# Designing a minibinder for a Rieske protein

A tryptophan, with its broad two-ring side chain, sits in a loop at this site on a gammaproteobacterial Rieske (2Fe-2S) protein. All structures and binding effects described here are computed predictions rather than measurements.

Target: MERELCALADIPDGGTRGIRLQPGARYADLVLARRGAQVYAYRNSCPHTGAPMERESGDDDFLDYQGLHIQCGIHAAIFRFEDGFCLWGPCARRRLEAVAVRIDDGRVIALDVRPWLRD

Starting 90-residue minibinder: NKKERTRKFMKMVEKKFKKIEKNPKGYSDFSEFFLEYMGKVDLSDKQKKSMLLGLLYLLAMIKGIDSDELMEKISKMSVDERIELVKKLA

Predicted starting complex, target first:
């Protein structure tokens, strides 16, 4: 079940965005990270405890202090954009759960959202 | 330029985090260095919170404090509250 998540332009270049698959959700279901024309999508669940990674409910900024990695705002783990690998922190050598996406005519499309609707 | 000096500082901090994680000797001196230099570079509050979150995780691990509950509390603290906690733990 494919689903359009957002426009590519909705994600700052070098930045992140949280996606809520259900309206009114307190936390994002997915975290998108953008580098140029590339988008990497992950389940918003830190491998350490399963917690959502926002610093605050509704926050779209998942960046570390360098602006280069995804950071869990709760337990400080940082993750590489390209493969979700944990570079430092309590979940070192684990990775974020990847979500398959493609870019189609400036739109970011999840290939199958069914696994992520259960959160 | 100012942005380049800030980037060099951030890379130096990352390297020192990894060094202290492997060998915690000198964590108090590192914490003092960290707070001094963080105040001298051009960082946003978000960047400061991110760096302080990482430092506080490292200090909790060194001190043997149960970090999960503490880090959840820290994640809600302001920059100034995080700085005061670094001073207390270092």
């Amino acid at each position: 079940m494919e689903r359009e998540l957002c426009a590519l332009a909705d994600i700052p270049d070098g930045g992140t965005r949280g996606i809520r698959l259900q309206p009114g959700a307190r936390y994002a279901d997915l975290v998108l990270a953008r580098r140029g024309a590339q988008v990497y999508a992950y389940r918003n669940s830190c491998p350490h405890t399963g917690a959502p990674m926002e610093r605050e409910s509704g926050d779209d900024d998942f960046l570390d202090y360098q602006g280069l990695h995804i950071q869990c705002g709760i337990h400080a783990a940082i993750f590489r954009f390209e493969d979700g690998f944990c570079l430092w922190g309590p979940c070192a050598r684990r990775r974020l759960e990847a979500v398959a996406v493609r870019i189609d005519d400036g739109r970011v499309i999840a290939l199958d959202v069914r696994p992520w609707l259960r959160d | 330029n100012k942005k380049e000096r800030t980037r060099k500082f951030m890379k130096m901090v990352e390297k020192k985090f990894k060094k202290i994680e492997k060998n915690p000797k000198g964590y108090s001196d590192f914490s003092e260095f960290f707070l001094e230099y963080m105040g001298k570079v051009d960082l946003s509050d978000k960047q400061k919170k991110s760096m302080l979150l990482g430092l506080l995780y490292l200090l909790a691990m060194i001190k043997g404090i149960d970090s999960d509950e503490l880090m959840e509390k820290i994640s809600k603290m302001s920059v100034d509250e995080r700085i005061e906690l670094v001073k207390k733990l270092a």

Each step makes one substitution in the incumbent, the best binder so far.

## Step 1: V13N

Binder Val13, in helix 1, grazes target Tyr65. Does V13N strengthen or weaken the complex?

Result: Neither, as modelled. Asparagine also only brushes the ring, while binder Lys49 gains a salt bridge and Lys46 loses one. Valine stays.

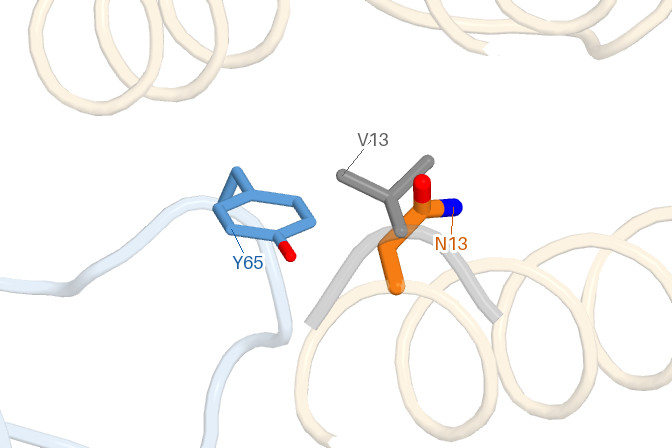
V13N beside target Tyr65, with the old side chain gray, the new one orange and the target blue. Dashes in these pictures mark polar contacts in a single prediction; the text follows the consensus of the predictions, so the two can differ.

## Step 2: M10K

Binder Met10, in helix 1, contacts target Tyr65 and Gln66, with a backbone hydrogen bond to the tyrosine. Does M10K leave binding intact?

Result: Yes, and predicted binding improves greatly, so M10K is kept. Lysine retains only the packing against Tyr65, but binder Val13 and Glu14 settle against Tyr65 and Gln66 respectively. The benefit may come through these neighbors.

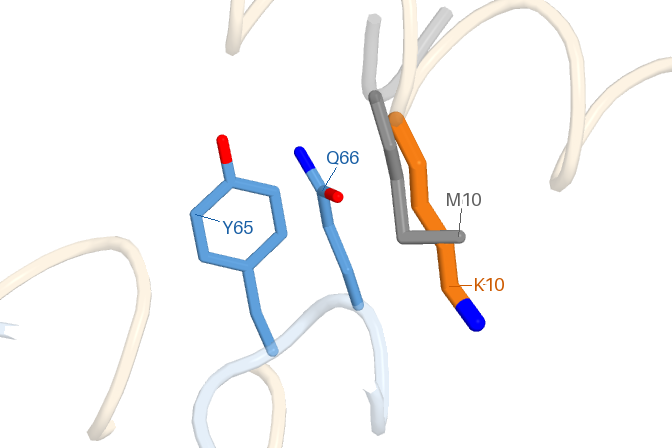
M10K with target Tyr65 and Gln66.

## Step 3: L53M

Binder Leu53, in helix 3, rests against target Gly73 and Ala76. Would L53M help or hurt the interaction?

Result: Hurt badly, by prediction, though the variant cannot be reliably placed on the target. Leucine's branched shape may fit against these small residues better than methionine's longer chain. Leucine stays.

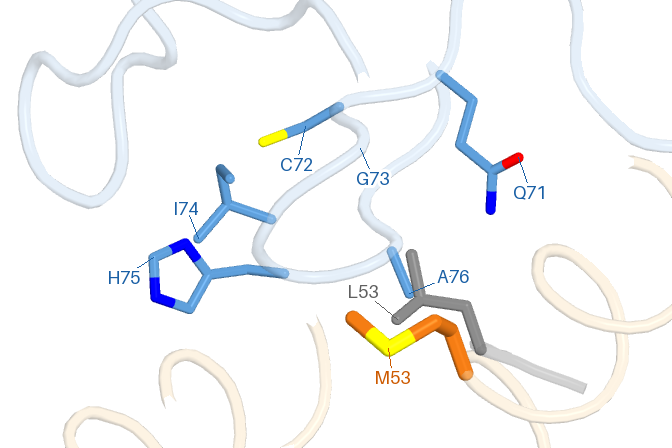
L53M with target residues Gln71 through Ala76.

## Step 4: E21Q

Binder Glu21, in helix 1, touches and hydrogen-bonds to target Trp88. Does the E21Q variant weaken or strengthen the association?

Result: Weakens it, in the model. Glutamine keeps both contacts, so they do not explain the loss; perhaps a charged carboxylate makes the better hydrogen bond. Glutamate remains.

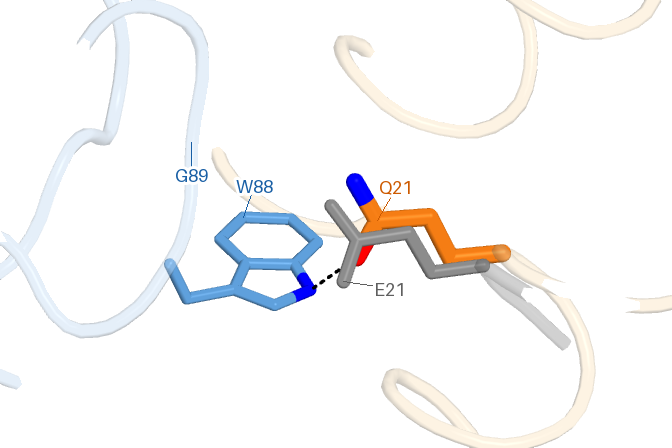
E21Q with target Trp88 and Gly89.

## Step 5: G54Q

Binder Gly54, in helix 3, scarcely reaches target Ala76 and Trp88. Does G54Q strengthen or weaken the complex?

Result: Strengthens it, as computed, and G54Q joins the incumbent. Glutamine meets target Tyr65, Ile78 and Trp88, probably filling space that glycine leaves empty. Binder Phe17 also gains a backbone hydrogen bond to Trp88, and Glu21 bonds to the backbone of target Gly89.

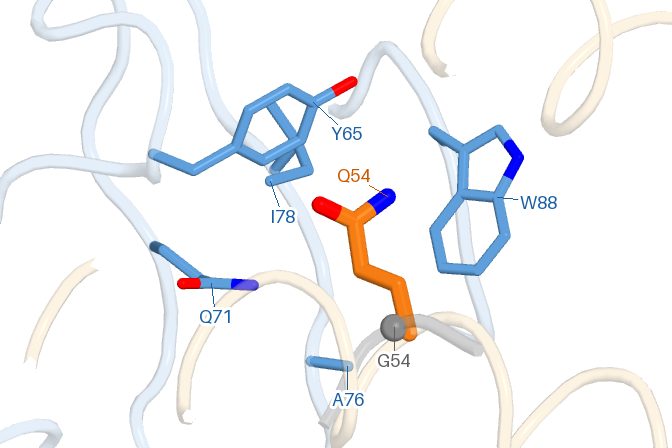
G54Q among target Tyr65, Gln71, Ala76, Ile78 and Trp88.

## Step 6: E14S

Binder Glu14, in helix 1, lies against target Gln66, hydrogen-bonds to it and makes a backbone hydrogen bond to Tyr65. Does E14S leave binding intact?

Result: Yes, and it improves predicted binding, so E14S is carried forward. Both hydrogen bonds survive, although the packing against Gln66 goes and binder Gln54 leaves target Ile78. Serine may supply the same bonds with less side chain to immobilize.

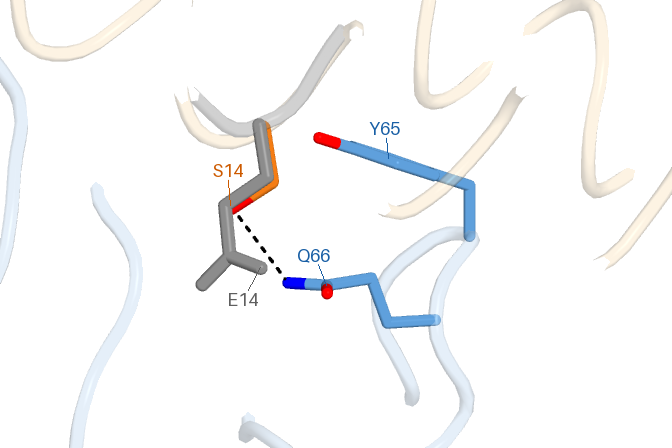
E14S with target Tyr65 and Gln66.

## Step 7: F17I

Binder Phe17, in helix 1, spans target Tyr65 and Trp88. Would F17I help or hurt the interaction?

Result: Hurt, the model suggests. Isoleucine still touches Trp88 but loses the backbone hydrogen bond to it and the contact with Tyr65. Neighboring contacts also lapse, suggesting that the larger aromatic ring organizes this patch. Phenylalanine stays.

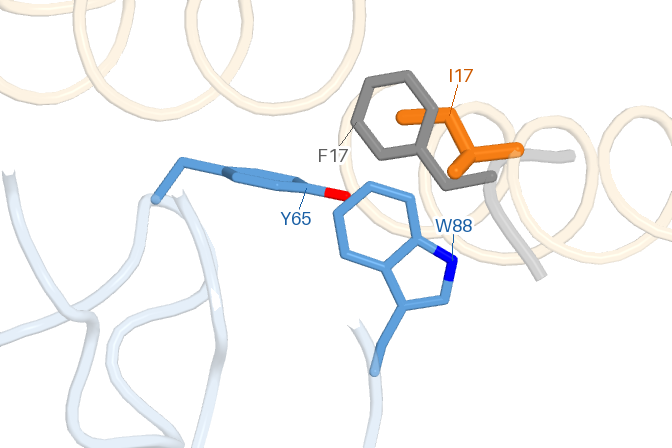
F17I with target Tyr65 and Trp88.

## Step 8: E21D

Binder Glu21 now hydrogen-bonds to both target Trp88 and the Gly89 backbone. Does the E21D variant weaken or strengthen the association?

Result: Weakens it sharply, by prediction. Aspartate keeps the charge but makes no lasting contact, probably because it is one carbon too short. The incumbent stands.

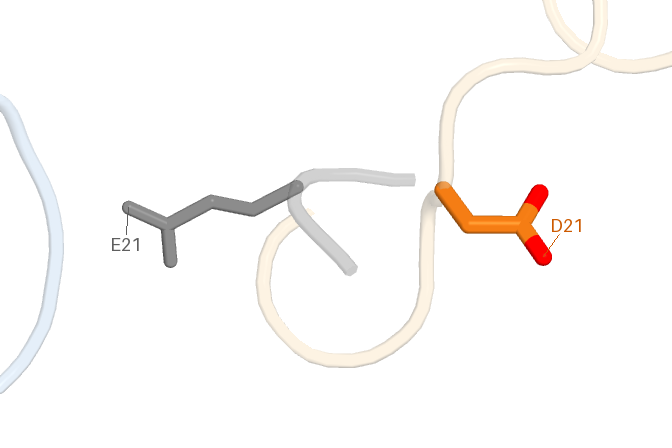
E21D, with the old binder overlaid on the new pose and no target residue near enough to draw.

## Step 9: K10I

Binder Lys10 leans on target Tyr65. Does K10I strengthen or weaken the complex?

Result: Neither, as computed. Isoleucine touches Tyr65 and Gln66, and binder Gln54 gains a hydrogen bond to target Gln71, without net benefit. Positive charge therefore seems unnecessary here, though lysine stays.

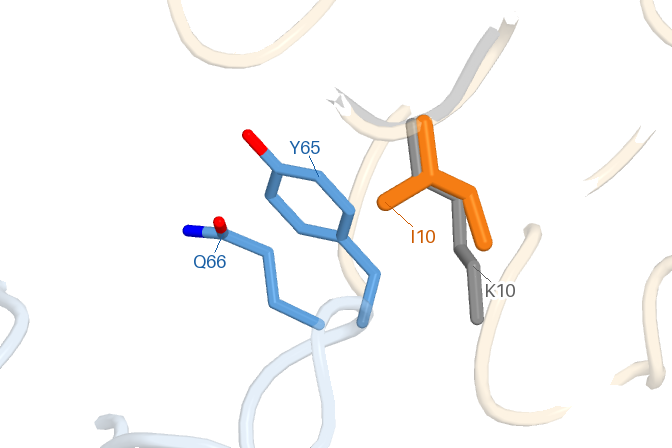
K10I with target Tyr65 and Gln66.

## Step 10: V13K

In the incumbent, Val13 sits against target Tyr65. Does V13K leave binding intact?

Result: No, predicted binding is severely impaired. The model finds no trustworthy arrangement, so the new contacts are unknown; a long, charged side chain may fit poorly here. Valine remains.

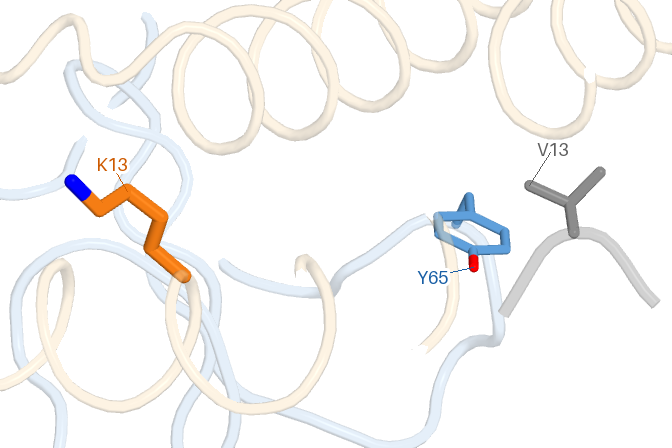
V13K overlaid on the earlier design's pose, beside target Tyr65.

## Step 11: E21P

Binder Glu21 links helix 1 to target Trp88 and Gly89. Would E21P help or hurt the interaction?

Result: Hurt, as modelled. Proline has no persistent contact with the target. Its side chain cannot hydrogen-bond, and it may also disturb the helix. Glutamate stays.

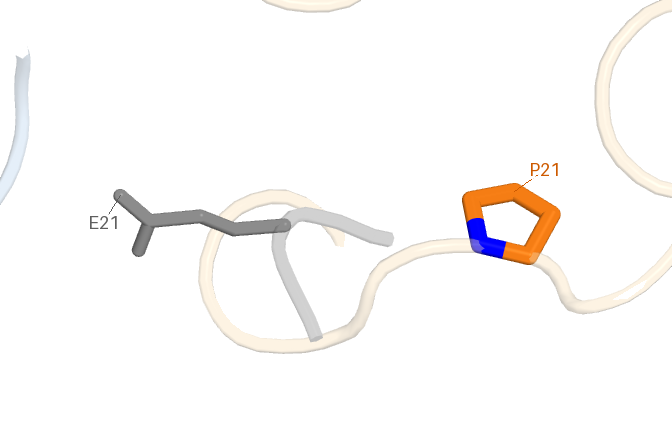
E21P, with the old binder overlaid on the new pose and no target residue within drawing range.

## Step 12: E72V

Binder Glu72, in helix 4, contacts target Ile74. Does the E72V variant weaken or strengthen the association?

Result: Neither, by prediction. Valine only skims target Ile74 and His75, perhaps too short to profit from being hydrophobic. The incumbent is unchanged.

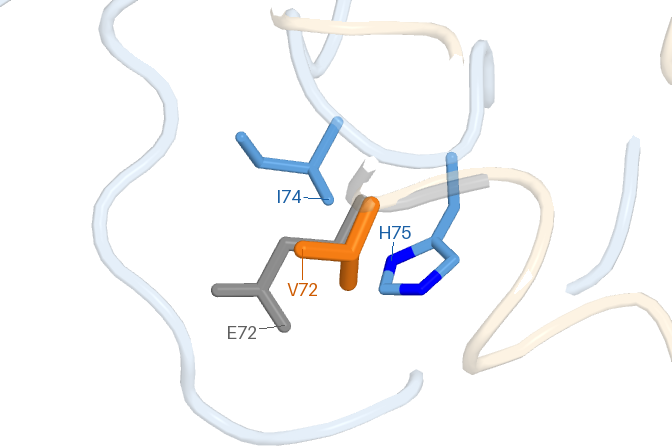
E72V with target Ile74 and His75.

## Step 13: D68H

Binder Asp68, in helix 4, hydrogen-bonds to target His48 and has a backbone hydrogen bond with His75. Does D68H strengthen or weaken the complex?

Result: Weakens it greatly, in the model. Histidine finds no stable partner, the binder shifts, and its Glu72 and Ser75 leave target Ile74. A small carboxylate beside the target histidines appears to anchor helix 4. Aspartate stays.

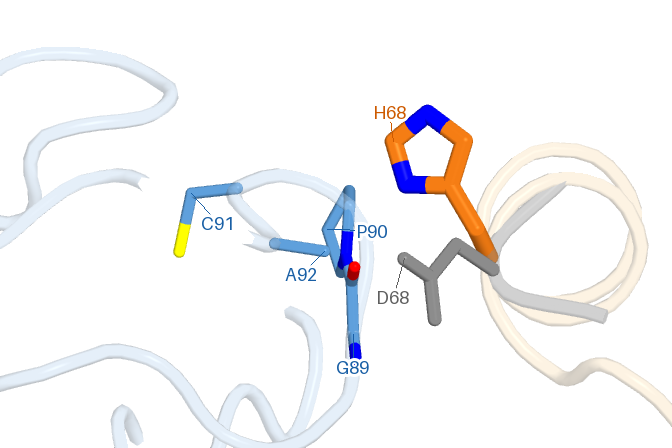
D68H, with the old binder overlaid on the new pose, near target Gly89, Pro90, Cys91 and Ala92.

## Step 14: E72K

Binder Glu72 still lies against target Ile74. Does E72K leave binding intact?

Result: Yes, predicted binding is essentially untouched. Lysine just grazes Ile74, while binder Asp68 trades its earlier bonds for a new hydrogen bond to target His75 and contact with Thr49. Charge at position 72 seems unimportant, and glutamate remains.

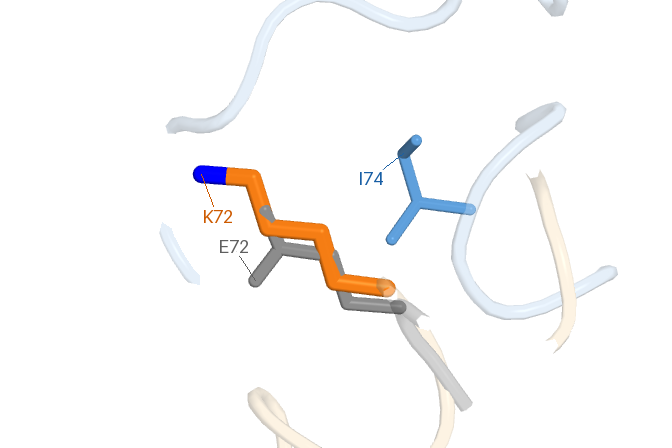
E72K beside target Ile74.

## Step 15: Y57F

Binder Tyr57, in helix 3, covers target Trp88, Gly89 and Pro90. Would Y57F help or hurt the interaction?

Result: Hurt, as computed. Phenylalanine touches the same residues, so the hydroxyl seems to matter in a way the contacts do not reveal. Tyrosine stays.

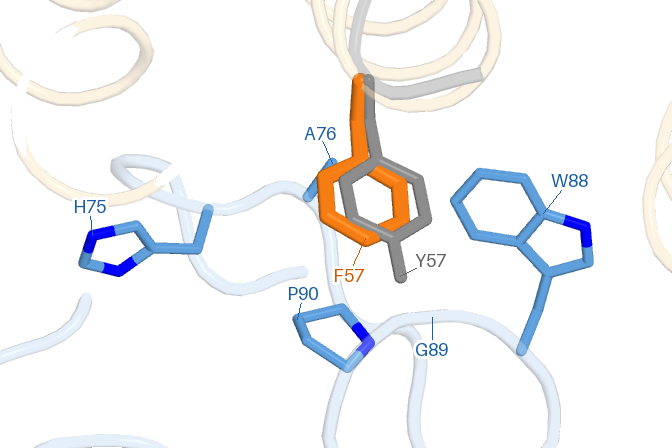
Y57F with target His75, Ala76, Trp88, Gly89 and Pro90.

## Step 16: L53S

Binder Leu53 nestles against target Gly73 and Ala76. Does the L53S variant weaken or strengthen the association?

Result: Weakens it severely, by prediction. Serine loses Gly73 and hardly reaches Ala76, and a new hydrogen bond from binder Gln54 to the Ala76 backbone does not compensate. Together with L53M, this suggests that both nonpolar bulk and shape matter. Leucine stays.

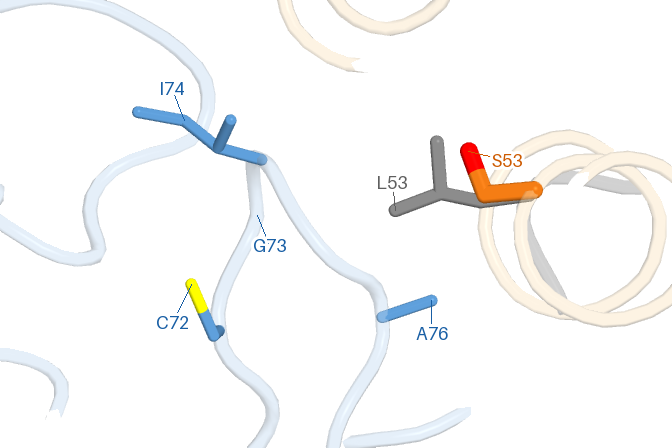
L53S with target Cys72, Gly73, Ile74 and Ala76.

## What this target wants

The best design is M10K/E14S/G54Q, predicted to bind far better than the start, with a confidently modelled interface.

Final sequence: NKKERTRKFKKMVSKKFKKIEKNPKGYSDFSEFFLEYMGKVDLSDKQKKSMLLQLLYLLAMIKGIDSDELMEKISKMSVDERIELVKKLA

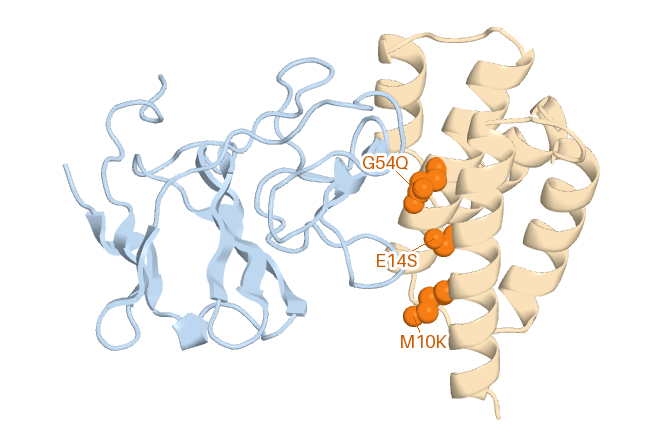
The final complex, with the target pale blue, the binder pale orange and the side chains that differ from the start as orange spheres.

The predictions favor a binder that surrounds target Tyr65 and Trp88. That means an aromatic Phe17 spanning both, Gln54 and Tyr57 against the tryptophan, and Glu21 with the length and charge to hydrogen-bond there. Near Tyr65, they favor lysine or isoleucine at binder position 10 and a small, polar serine at 14. Elsewhere they favor branched Leu53 against target Gly73 and Ala76, and Asp68 beside target His48 and His75.

Binder Gln47, Ser50 and Met51 also contact target Tyr65, and Lys46 forms salt bridges with target Asp59 and Asp61, but these positions are untested. Binder position 72 tolerates valine or either charge.

The predictions argue against lysine at binder position 13, proline at 21, serine at 53, histidine at 68 and isoleucine at 17. They also discourage treating similar side chains as interchangeable: E21D, E21Q, L53M and Y57F all cost predicted binding.